A patch rich in histidines, bordered by acidic loops and a helix with several small side chains, poses a mixed chemical problem. A binder has to cover rings and nonpolar surface while accommodating polar groups that would otherwise pair with water. Here the patch belongs to an ATPase from Alphaproteobacteria, possibly a single domain of it, and the binder is a 112-residue nanobody.

Target: MRANMQNGTLIKTIFLKATPEKVWSYLTEADKLGEWFHPAKENLKAGSSYALKSASEPDPDCKLCWGEVLKANPFDLLIYSFTHDHLAGHETTVRWDLAPVHGGTQLVMTHSGLEEAADPLGMLASHDAGWDKHFGQLREALT

Starting nanobody: EVQLVESGGGLVQAGGSLRLSCVASGIISDINIMAWYRQPPGNERDWVATIIRSYTKYADSVKGRFTVSRDNAKNTLYLQMNSLEPEDTATYYCWDWLDVIWGQGTLVTVSS

Folding the sequences together gives this model.
């Protein structure tokens, strides 16, 4: 019997030495997001819109991706909608689950909705590879 | 390290055409999202066009006039710009999603 799979959903589990509180700060604080992902305009806050911006010249204020923070339970759960110009107005959802593990943090990212984009394989593959790169940077920032 | 170098900008009269090139110094995967942006003088950088695999998408302001394409054998992204208008005057930038890098830009000036 083959288990059911949720096609078109990226699920990534990583383990970090930092506490859930420190990991949370790297998921939600504007400048800390810039150390591994992209800097934000403001800290991410439940019920508010957010935008992640270019960190580099020539326009450090160029919006790269944006959405709404749907849920933010500190040190536990962050959910936001996620889109960018290349998704052509199609919204996706990124969910972050944090749990303490042996003095560090288990971080699970679930990115859903990419399969419904115009080039589903392209969007799945590009975001799969992009998240791997960013998670390498997150590990570096939190060592 | 991967670098992106744009070229092909210059001065052109309204109604004219230009072809921009963006050459990557490393291998660019065709599953990578690549894009053109432009920054008009004194304004924020705006999205122009996206290509991933064979899928393309354009900003409304350029749809029907601009065409993005890619030659993977040459690691080169192109922007063919036709029926240019003074409002198209900007520095044009190549963007690589996967490496999270910008090119240096090439200036296009459209005179009336």
């Amino acid at each position: 019997m083959r288990a059911n799979m949720q096609n078109g959903t990226l699920i990534k589990t990583i383990f970090l030495k930092a506490t859930p509180e420190k990991v949370w700060s790297y998921l939600t604080e504007a400048d800390k997001l810039g150390e591994w992902f992209h800097p934000a305009k403001e800290n991410l806050k439940a019920g508010s819109s957010y935008a992640l911006k270019s960190a580099s010249e020539p326009d450090p204020d160029c919006k790269l991706c944006w959405g709404e923070v749907l849920k933010a339970n500190p040190f536990d759960l962050l959910i936001y909608s996620f889109t960018h110009d290349h998704l052509a107005g199609h919204e996706t959802t990124v969910r972050w689950d944090l749990a303490p593990v042996h003095g560090g943090t288990q971080l699970v990212m679930t990115h859903s909705g990419l399969e419904e984009a115009a080039d589903p394989l392209g969007m799945l593959a590009s975001h799969d590879a992009g998240w791997d790169k960013h998670f390498g940077q997150l590990r570096e920032a939190l060592t | 390290e991967v670098q992106l170098v744009e070229s092909g900008g210059g001065l052109v009269q309204a109604g004219g055409s230009l072809r921009l090139s963006c050459v990557a110094s490393g291998i660019i995967s065709d599953i990578n999202i690549m894009a053109w942006y432009r920054q008009p003088p004194g304004n924020e950088r705006d999205w122009v066009a996206t290509i991933i695999r064979s899928y393309t998408k354009y900003a409304d302001s350029v749809k029907g006039r601009f065409t993005v394409s890619r030659d993977n054998a040459k690691n080169t992204l192109y922007l063919q710009m036709n029926s240019l208008e003074p409002e198209d005057t900007a520095t044009y930038y190549c963007w690589d999603w996967l490496d999270v890098i910008w090119g240096q830009g090439t200036l296009v000036t459209v005179s009336s």

Every complex described here is a model, and every binding outcome is computed rather than measured. Numbering runs sequentially along each chain and follows no antibody scheme. Each design is built on, and compared with, the best so far, called the template; at first this is the starting nanobody.

Problem. Would S54D hurt how this binder sticks to the target?

Solution. No, it is predicted to have no real effect. Neither serine nor aspartate at this CDR2 position keeps a steady contact with the target, so the added charge appears to have little to act on. The template is unchanged.

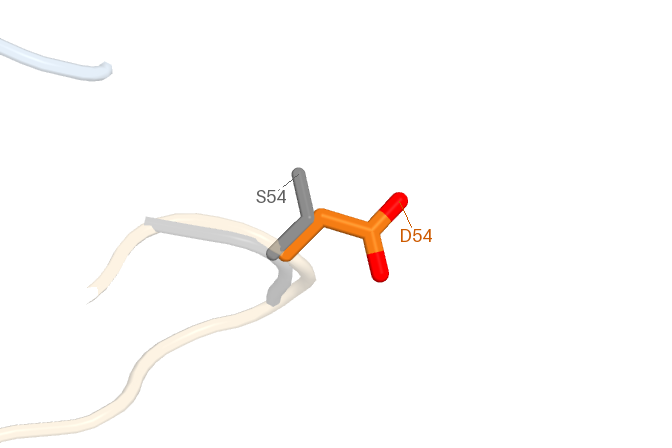
S54D, with the old side chain gray and the new one orange; target residues, blue in close-ups, are too distant to appear here. Throughout, dashed lines are the polar contacts of just the one model drawn; the text counts only contacts that most of the models share.

Problem. Can you tell whether R53S makes this a weaker binder?

Solution. Yes, it is predicted to be weaker. In CDR2, R53 forms a salt bridge with target D119 and lies against target L121. Serine only grazes D119, and is probably too short to replace either interaction. The template keeps R53.

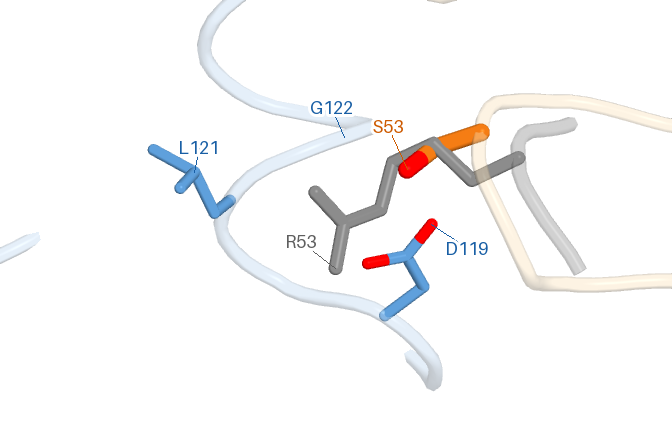
R53S beside target D119, L121 and G122.

Problem. Is I33K positive, negative or null for affinity?

Solution. Strongly negative, by prediction. I33 in CDR1 rests against target H86 and S126. The lysine design cannot be placed reliably on the target, so its contacts are unknown. A plausible explanation is that a long, charged side chain fits badly where a compact hydrocarbon sat. The template keeps I33.

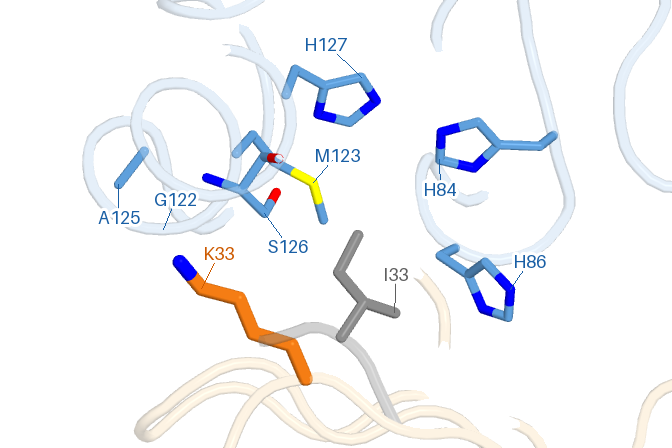
I33K overlaid on the template's pose, near target H84, H86, M123 and S126.

Problem. What verdict would you give W97N for binding the target?

Solution. Unfavourable; predicted binding goes down. W97 in CDR3 lies against target H84, H86 and H127, whereas asparagine merely brushes target S126. A small amide apparently cannot cover these histidines as a broad ring does. The template keeps W97.

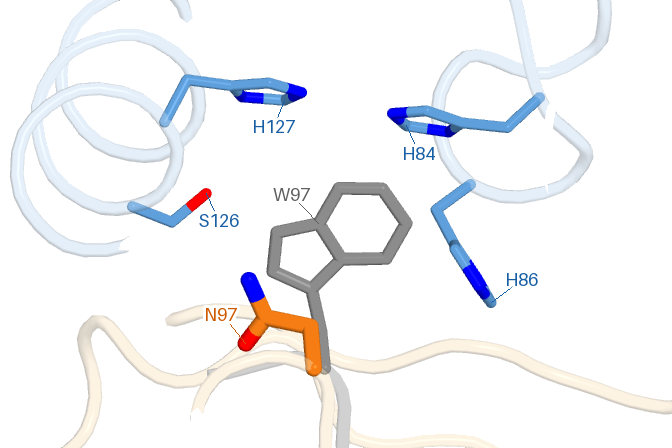
W97N among target H84, H86, S126 and H127.

Problem. Judge the R53F+W97Y design: does binding drop?

Solution. Yes, modelled binding drops steeply. Phenylalanine gives up the salt bridge to target D119, and tyrosine brings a hydroxyl to the position facing the target histidines. No dependable pose emerges, and the pair does not reveal how much either substitution costs. Neither is adopted here.

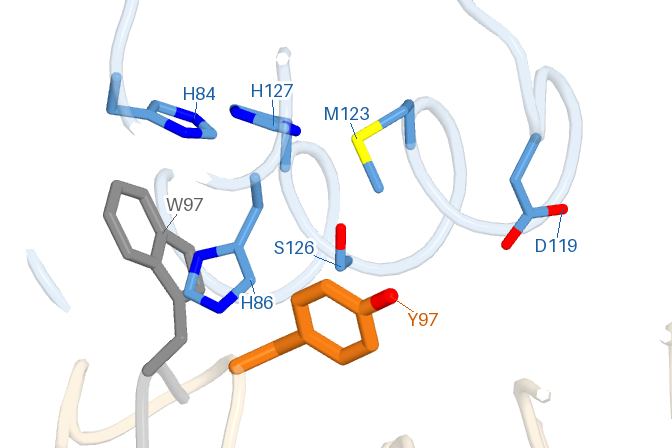
W97Y with target H84, H86, M123 and H127.

Problem. Is binding lower or higher after I31L+T50I?

Solution. Much lower, in the prediction. I31 in CDR1 touches target A125, while T50 in CDR2 both contacts and hydrogen-bonds to target H86. Leucine preserves the nonpolar character of its position, but isoleucine has no hydroxyl to offer H86. That makes T50I a suspect, although a double substitution with an uncertain pose cannot prove it. The template stands.

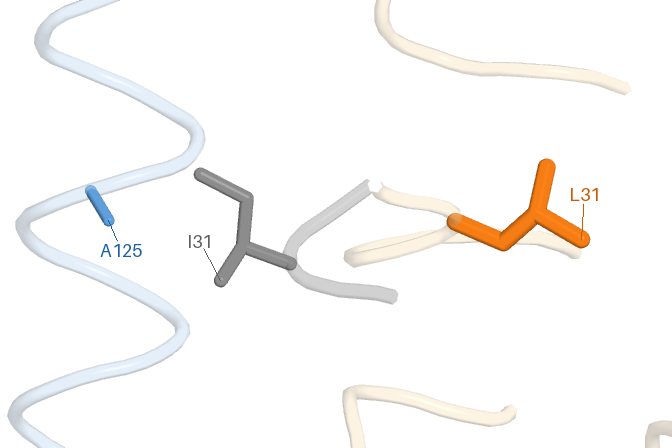
I31L overlaid on the template's pose, beside target A125.

Problem. Would T50Q+R53Q hurt the binder's hold on the target?

Solution. Yes, it is predicted to hurt. Q50 still hydrogen-bonds to target H86 and also bonds to its backbone. Q53, however, loses target D119 and L121 and only skims G122, while binder R45 lets go of target D59. The added bonding apparently fails to offset the losses, though the substitutions cannot be judged separately. Both are discarded.

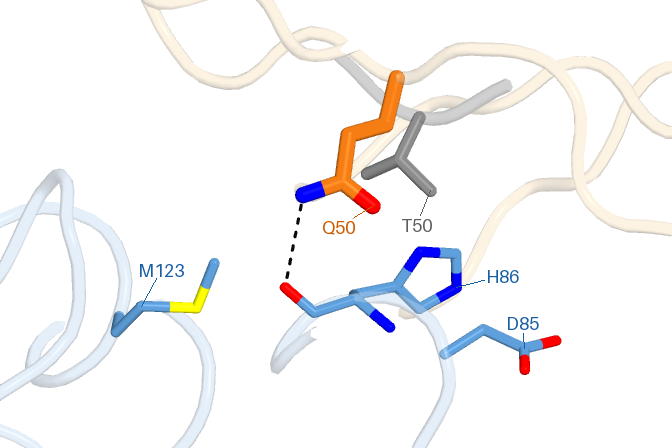
T50Q beside target D85, H86 and M123.

Problem. Does I31V+W97F make this a weaker binder?

Solution. No, it is predicted to be stronger. V31 keeps the contact with target A125. F97 retains target H84, H86 and H127 and adds S126, suggesting that the smaller ring settles more comfortably among the histidines. Since neither substitution is tested alone, the credit belongs to the pair, and both enter the template.

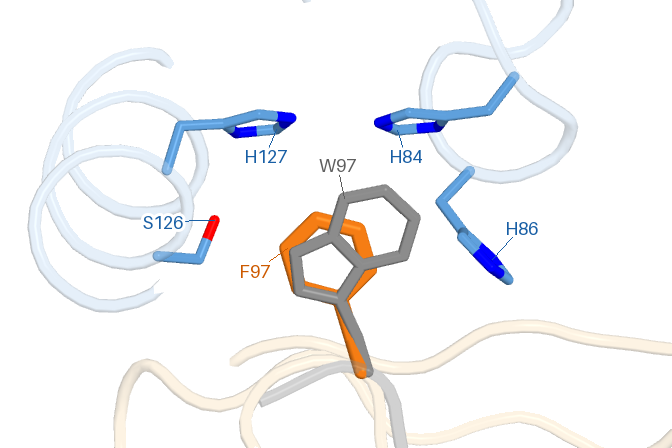
W97F among target H84, H86, S126 and H127.

Problem. How would you rate F97G for affinity: positive, negative or null?

Solution. Negative, by a large computed margin. F97 touches the target's histidine cluster and S126, while glycine holds no lasting contact. Removing the ring probably leaves a gap and may also loosen CDR3. The template keeps F97.

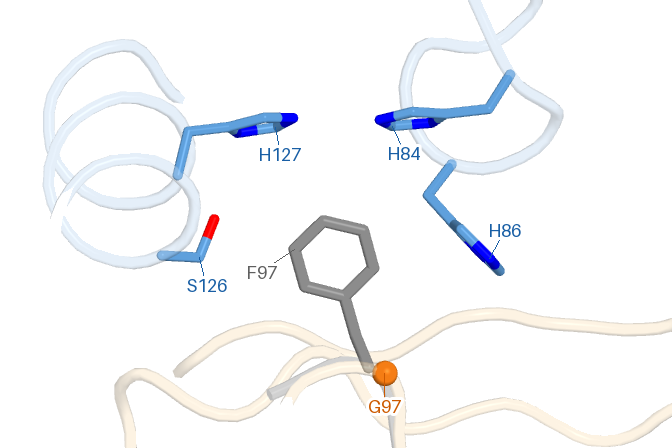
F97G with target H84, H86, S126 and H127.

Problem. What is your verdict on A35N+Y55G?

Solution. Very unfavourable; predicted binding falls sharply. A35 in CDR1 just reaches target H86, and Y55 in CDR2 covers target A118, D119 and M123. Asparagine might crowd H86, and glycine removes the covering ring, but without a trustworthy pose either or both could be responsible. Neither is kept.

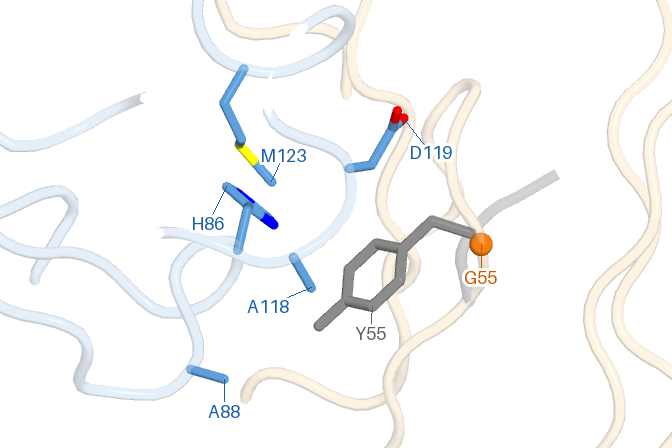
Y55G overlaid on the template's pose, near target A118, D119 and M123.

Problem. Judge M34L+R53F: does binding to the target drop?

Solution. No, predicted binding climbs. F53 forfeits the salt bridge to target D119 but stays against L121 and gains G122. Glycine leaves the target helix's backbone exposed, which may suit a flat ring. Position 34 in CDR1 has no steady target contact before or after, so any contribution from it is probably indirect. Both substitutions enter the template. The result also casts suspicion on W97Y in the earlier R53F+W97Y design, though the backgrounds differ.

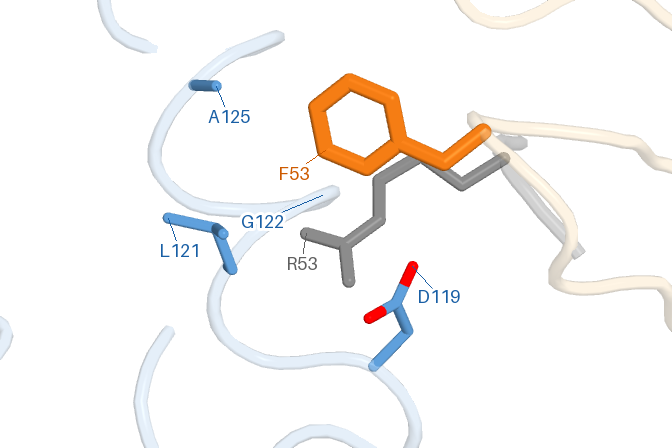
R53F beside target D119, L121, G122 and A125.

Problem. After F97L+D99F, is binding lower or higher?

Solution. Far lower, as modelled. In CDR3, leucine replaces the ring lying against the target histidines, and phenylalanine replaces the carboxylate that forms a salt bridge with target K133. Either loss could matter, and the pose is too uncertain to show what takes their place. The template keeps F97 and D99.

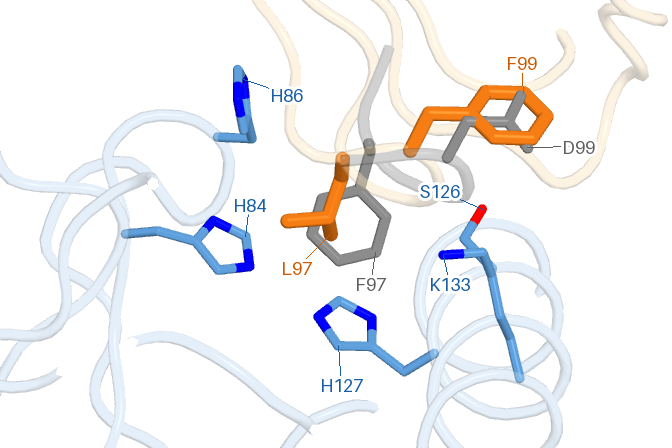
F97L+D99F with target H84, H86, H127 and K133.

Problem. Would L98W hurt how the binder sticks?

Solution. Yes, it is predicted to hurt badly. L98 in CDR3 rests on target A129. Tryptophan instead reaches target H127, G130 and H134 and hydrogen-bonds to S126, gains that do not explain the outcome. Elsewhere, binder I33 loses target M123, binder R45 loses target C62, and binder E44 approaches the like-charged target D59. The bulky ring may shift the whole nanobody into a poorer fit. The template keeps L98.

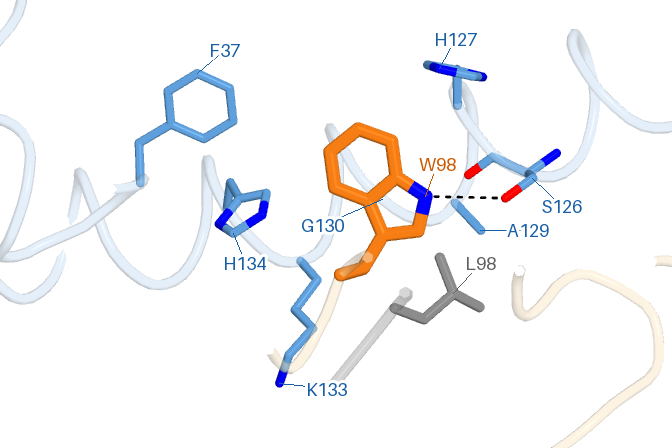
L98W among target S126, H127, A129, G130 and H134.

Problem. Can you say whether V31T+F53R weakens the binder?

Solution. Yes, it is expected to bind more weakly. T31 touches target A125 as valine does. R53 regains the salt bridge to target D119 and keeps L121, but leaves G122. An exposed ion pair may be worth less than a ring against the helix, or threonine's hydroxyl may be ill suited beside alanine. The template is unchanged.

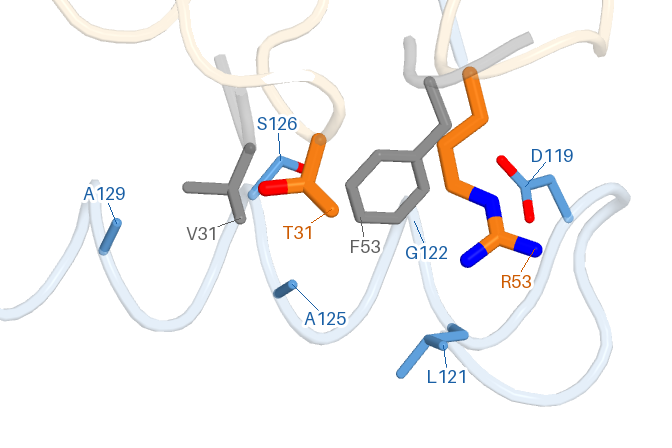
V31T+F53R near target D119, L121, G122 and A125.

Problem. Does K57N rate as positive, negative or null for affinity?

Solution. Positive, according to the prediction. K57 in CDR2 leans on target A88, which asparagine hardly reaches, while nearby binder Y55 picks up contact with target M123. The shorter, neutral side chain may let that tyrosine settle, but the contacts at position 57 do not themselves explain the gain. N57 enters the template.

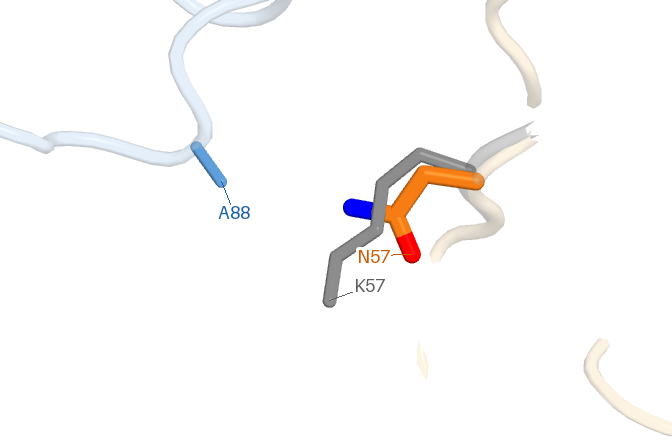
K57N beside target A88.

Problem. What verdict does T50I earn on its own?

Solution. Strongly unfavourable; computed binding goes far down. Isoleucine still touches target H86 but cannot make threonine's hydrogen bond. Binder W95 gains packing against H86 as binder Y37 loses it, and binder W102 loses its hydrogen bond to target S54. H86 seems to need a small polar partner here, which also fits the I31L+T50I result. The template keeps T50.

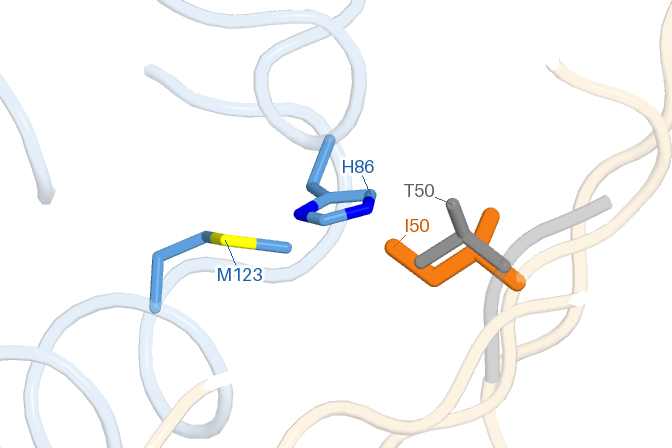
T50I beside target H86 and M123.

Problem. Judge F97V: does binding drop?

Solution. Yes, it drops heavily in the prediction. Valine keeps target H86 but loses H84, S126 and H127. Being nonpolar seems insufficient here, since a short, branched side chain cannot span the histidines as a ring does. The template keeps F97.

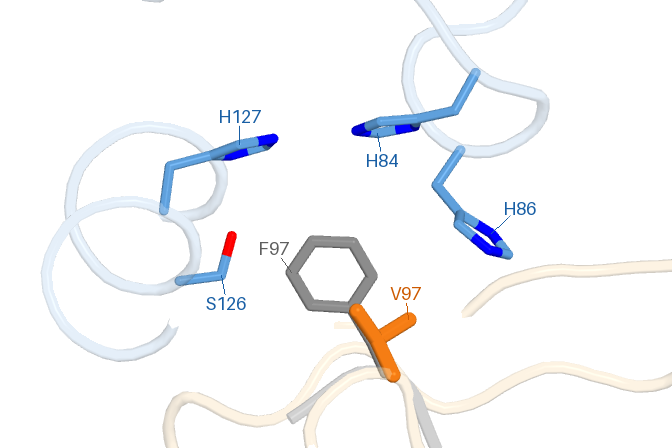
F97V among target H84, H86, S126 and H127.

Problem. Is binding lower or higher after V31L+F53S?

Solution. Lower, as predicted. L31 maintains the contact with target A125. F53 in this template covers target L121, G122 and A125, and serine holds none of them. That loss is the likelier cause, given the earlier R53S result, although leucine may contribute. Neither substitution is kept.

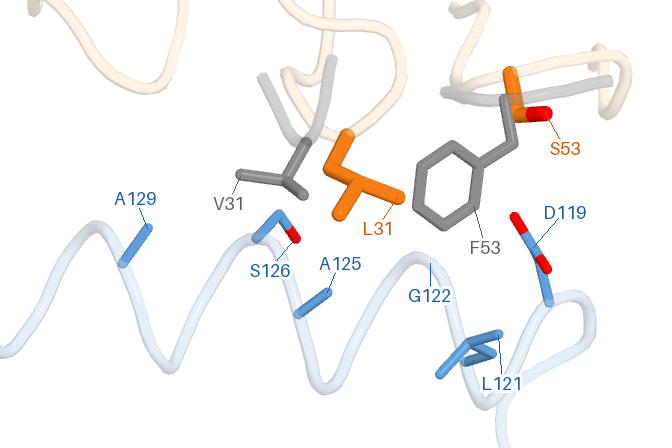
V31L+F53S near target L121, G122 and A125.

The best design overall is I31V+M34L+R53F+K57N+W97F. It is predicted to bind far better than the starting nanobody, and its interface is modelled with confidence.

Final nanobody: EVQLVESGGGLVQAGGSLRLSCVASGIISDVNILAWYRQPPGNERDWVATIIFSYTNYADSVKGRFTVSRDNAKNTLYLQMNSLEPEDTATYYCWDFLDVIWGQGTLVTVSS

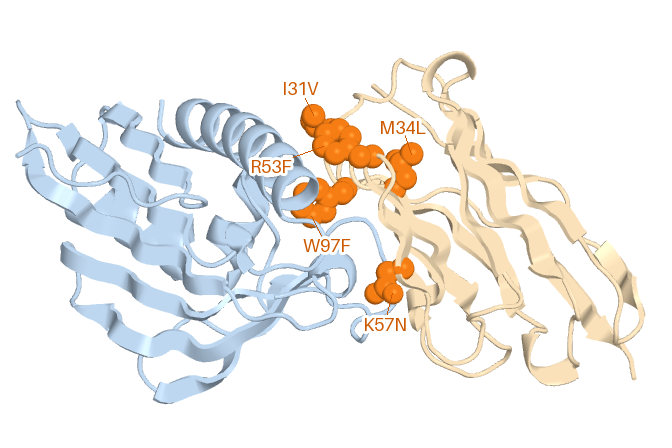
The final complex, with the target pale blue, the binder pale orange and the side chains that differ from the start as orange spheres.

The predictions favor a binder that surrounds the target's histidines with both rings and hydrogen-bonding groups. Binder position 97 does best with phenylalanine, spanning target H84, H86 and H127, and tryptophan also serves. Target H86 takes hydrogen bonds from binder T50 and Y37, with the nonpolar I33 alongside.

Along the target helix, the favored design mainly offers nonpolar cover: binder V31 on target A125, F53 across L121, G122 and A125, Y55 over A118, D119 and M123, and L98 on A129. Binder D99 pairs with target K133. Asparagine is preferred to lysine at binder position 57, a gain seen in isolation, whereas V31, L34, F53 and F97 each arrive as half of a pair. The framework also takes part, with W47 against target D85, R45 pairing with target E57 and W102 bonding to target S54, though no substitution tests these contacts.

The predictions disfavor small side chains at binder position 97, serine at 53, lysine at 33, isoleucine at 50 and tryptophan at 98. Tyrosine or leucine at 97, and removal of Y55 or D99, also call for caution, though they appear only in double substitutions. Above all, the predictions favor preserving the fit around target H86 and the neighbouring helix, since extra contacts at one position do not guarantee a better design.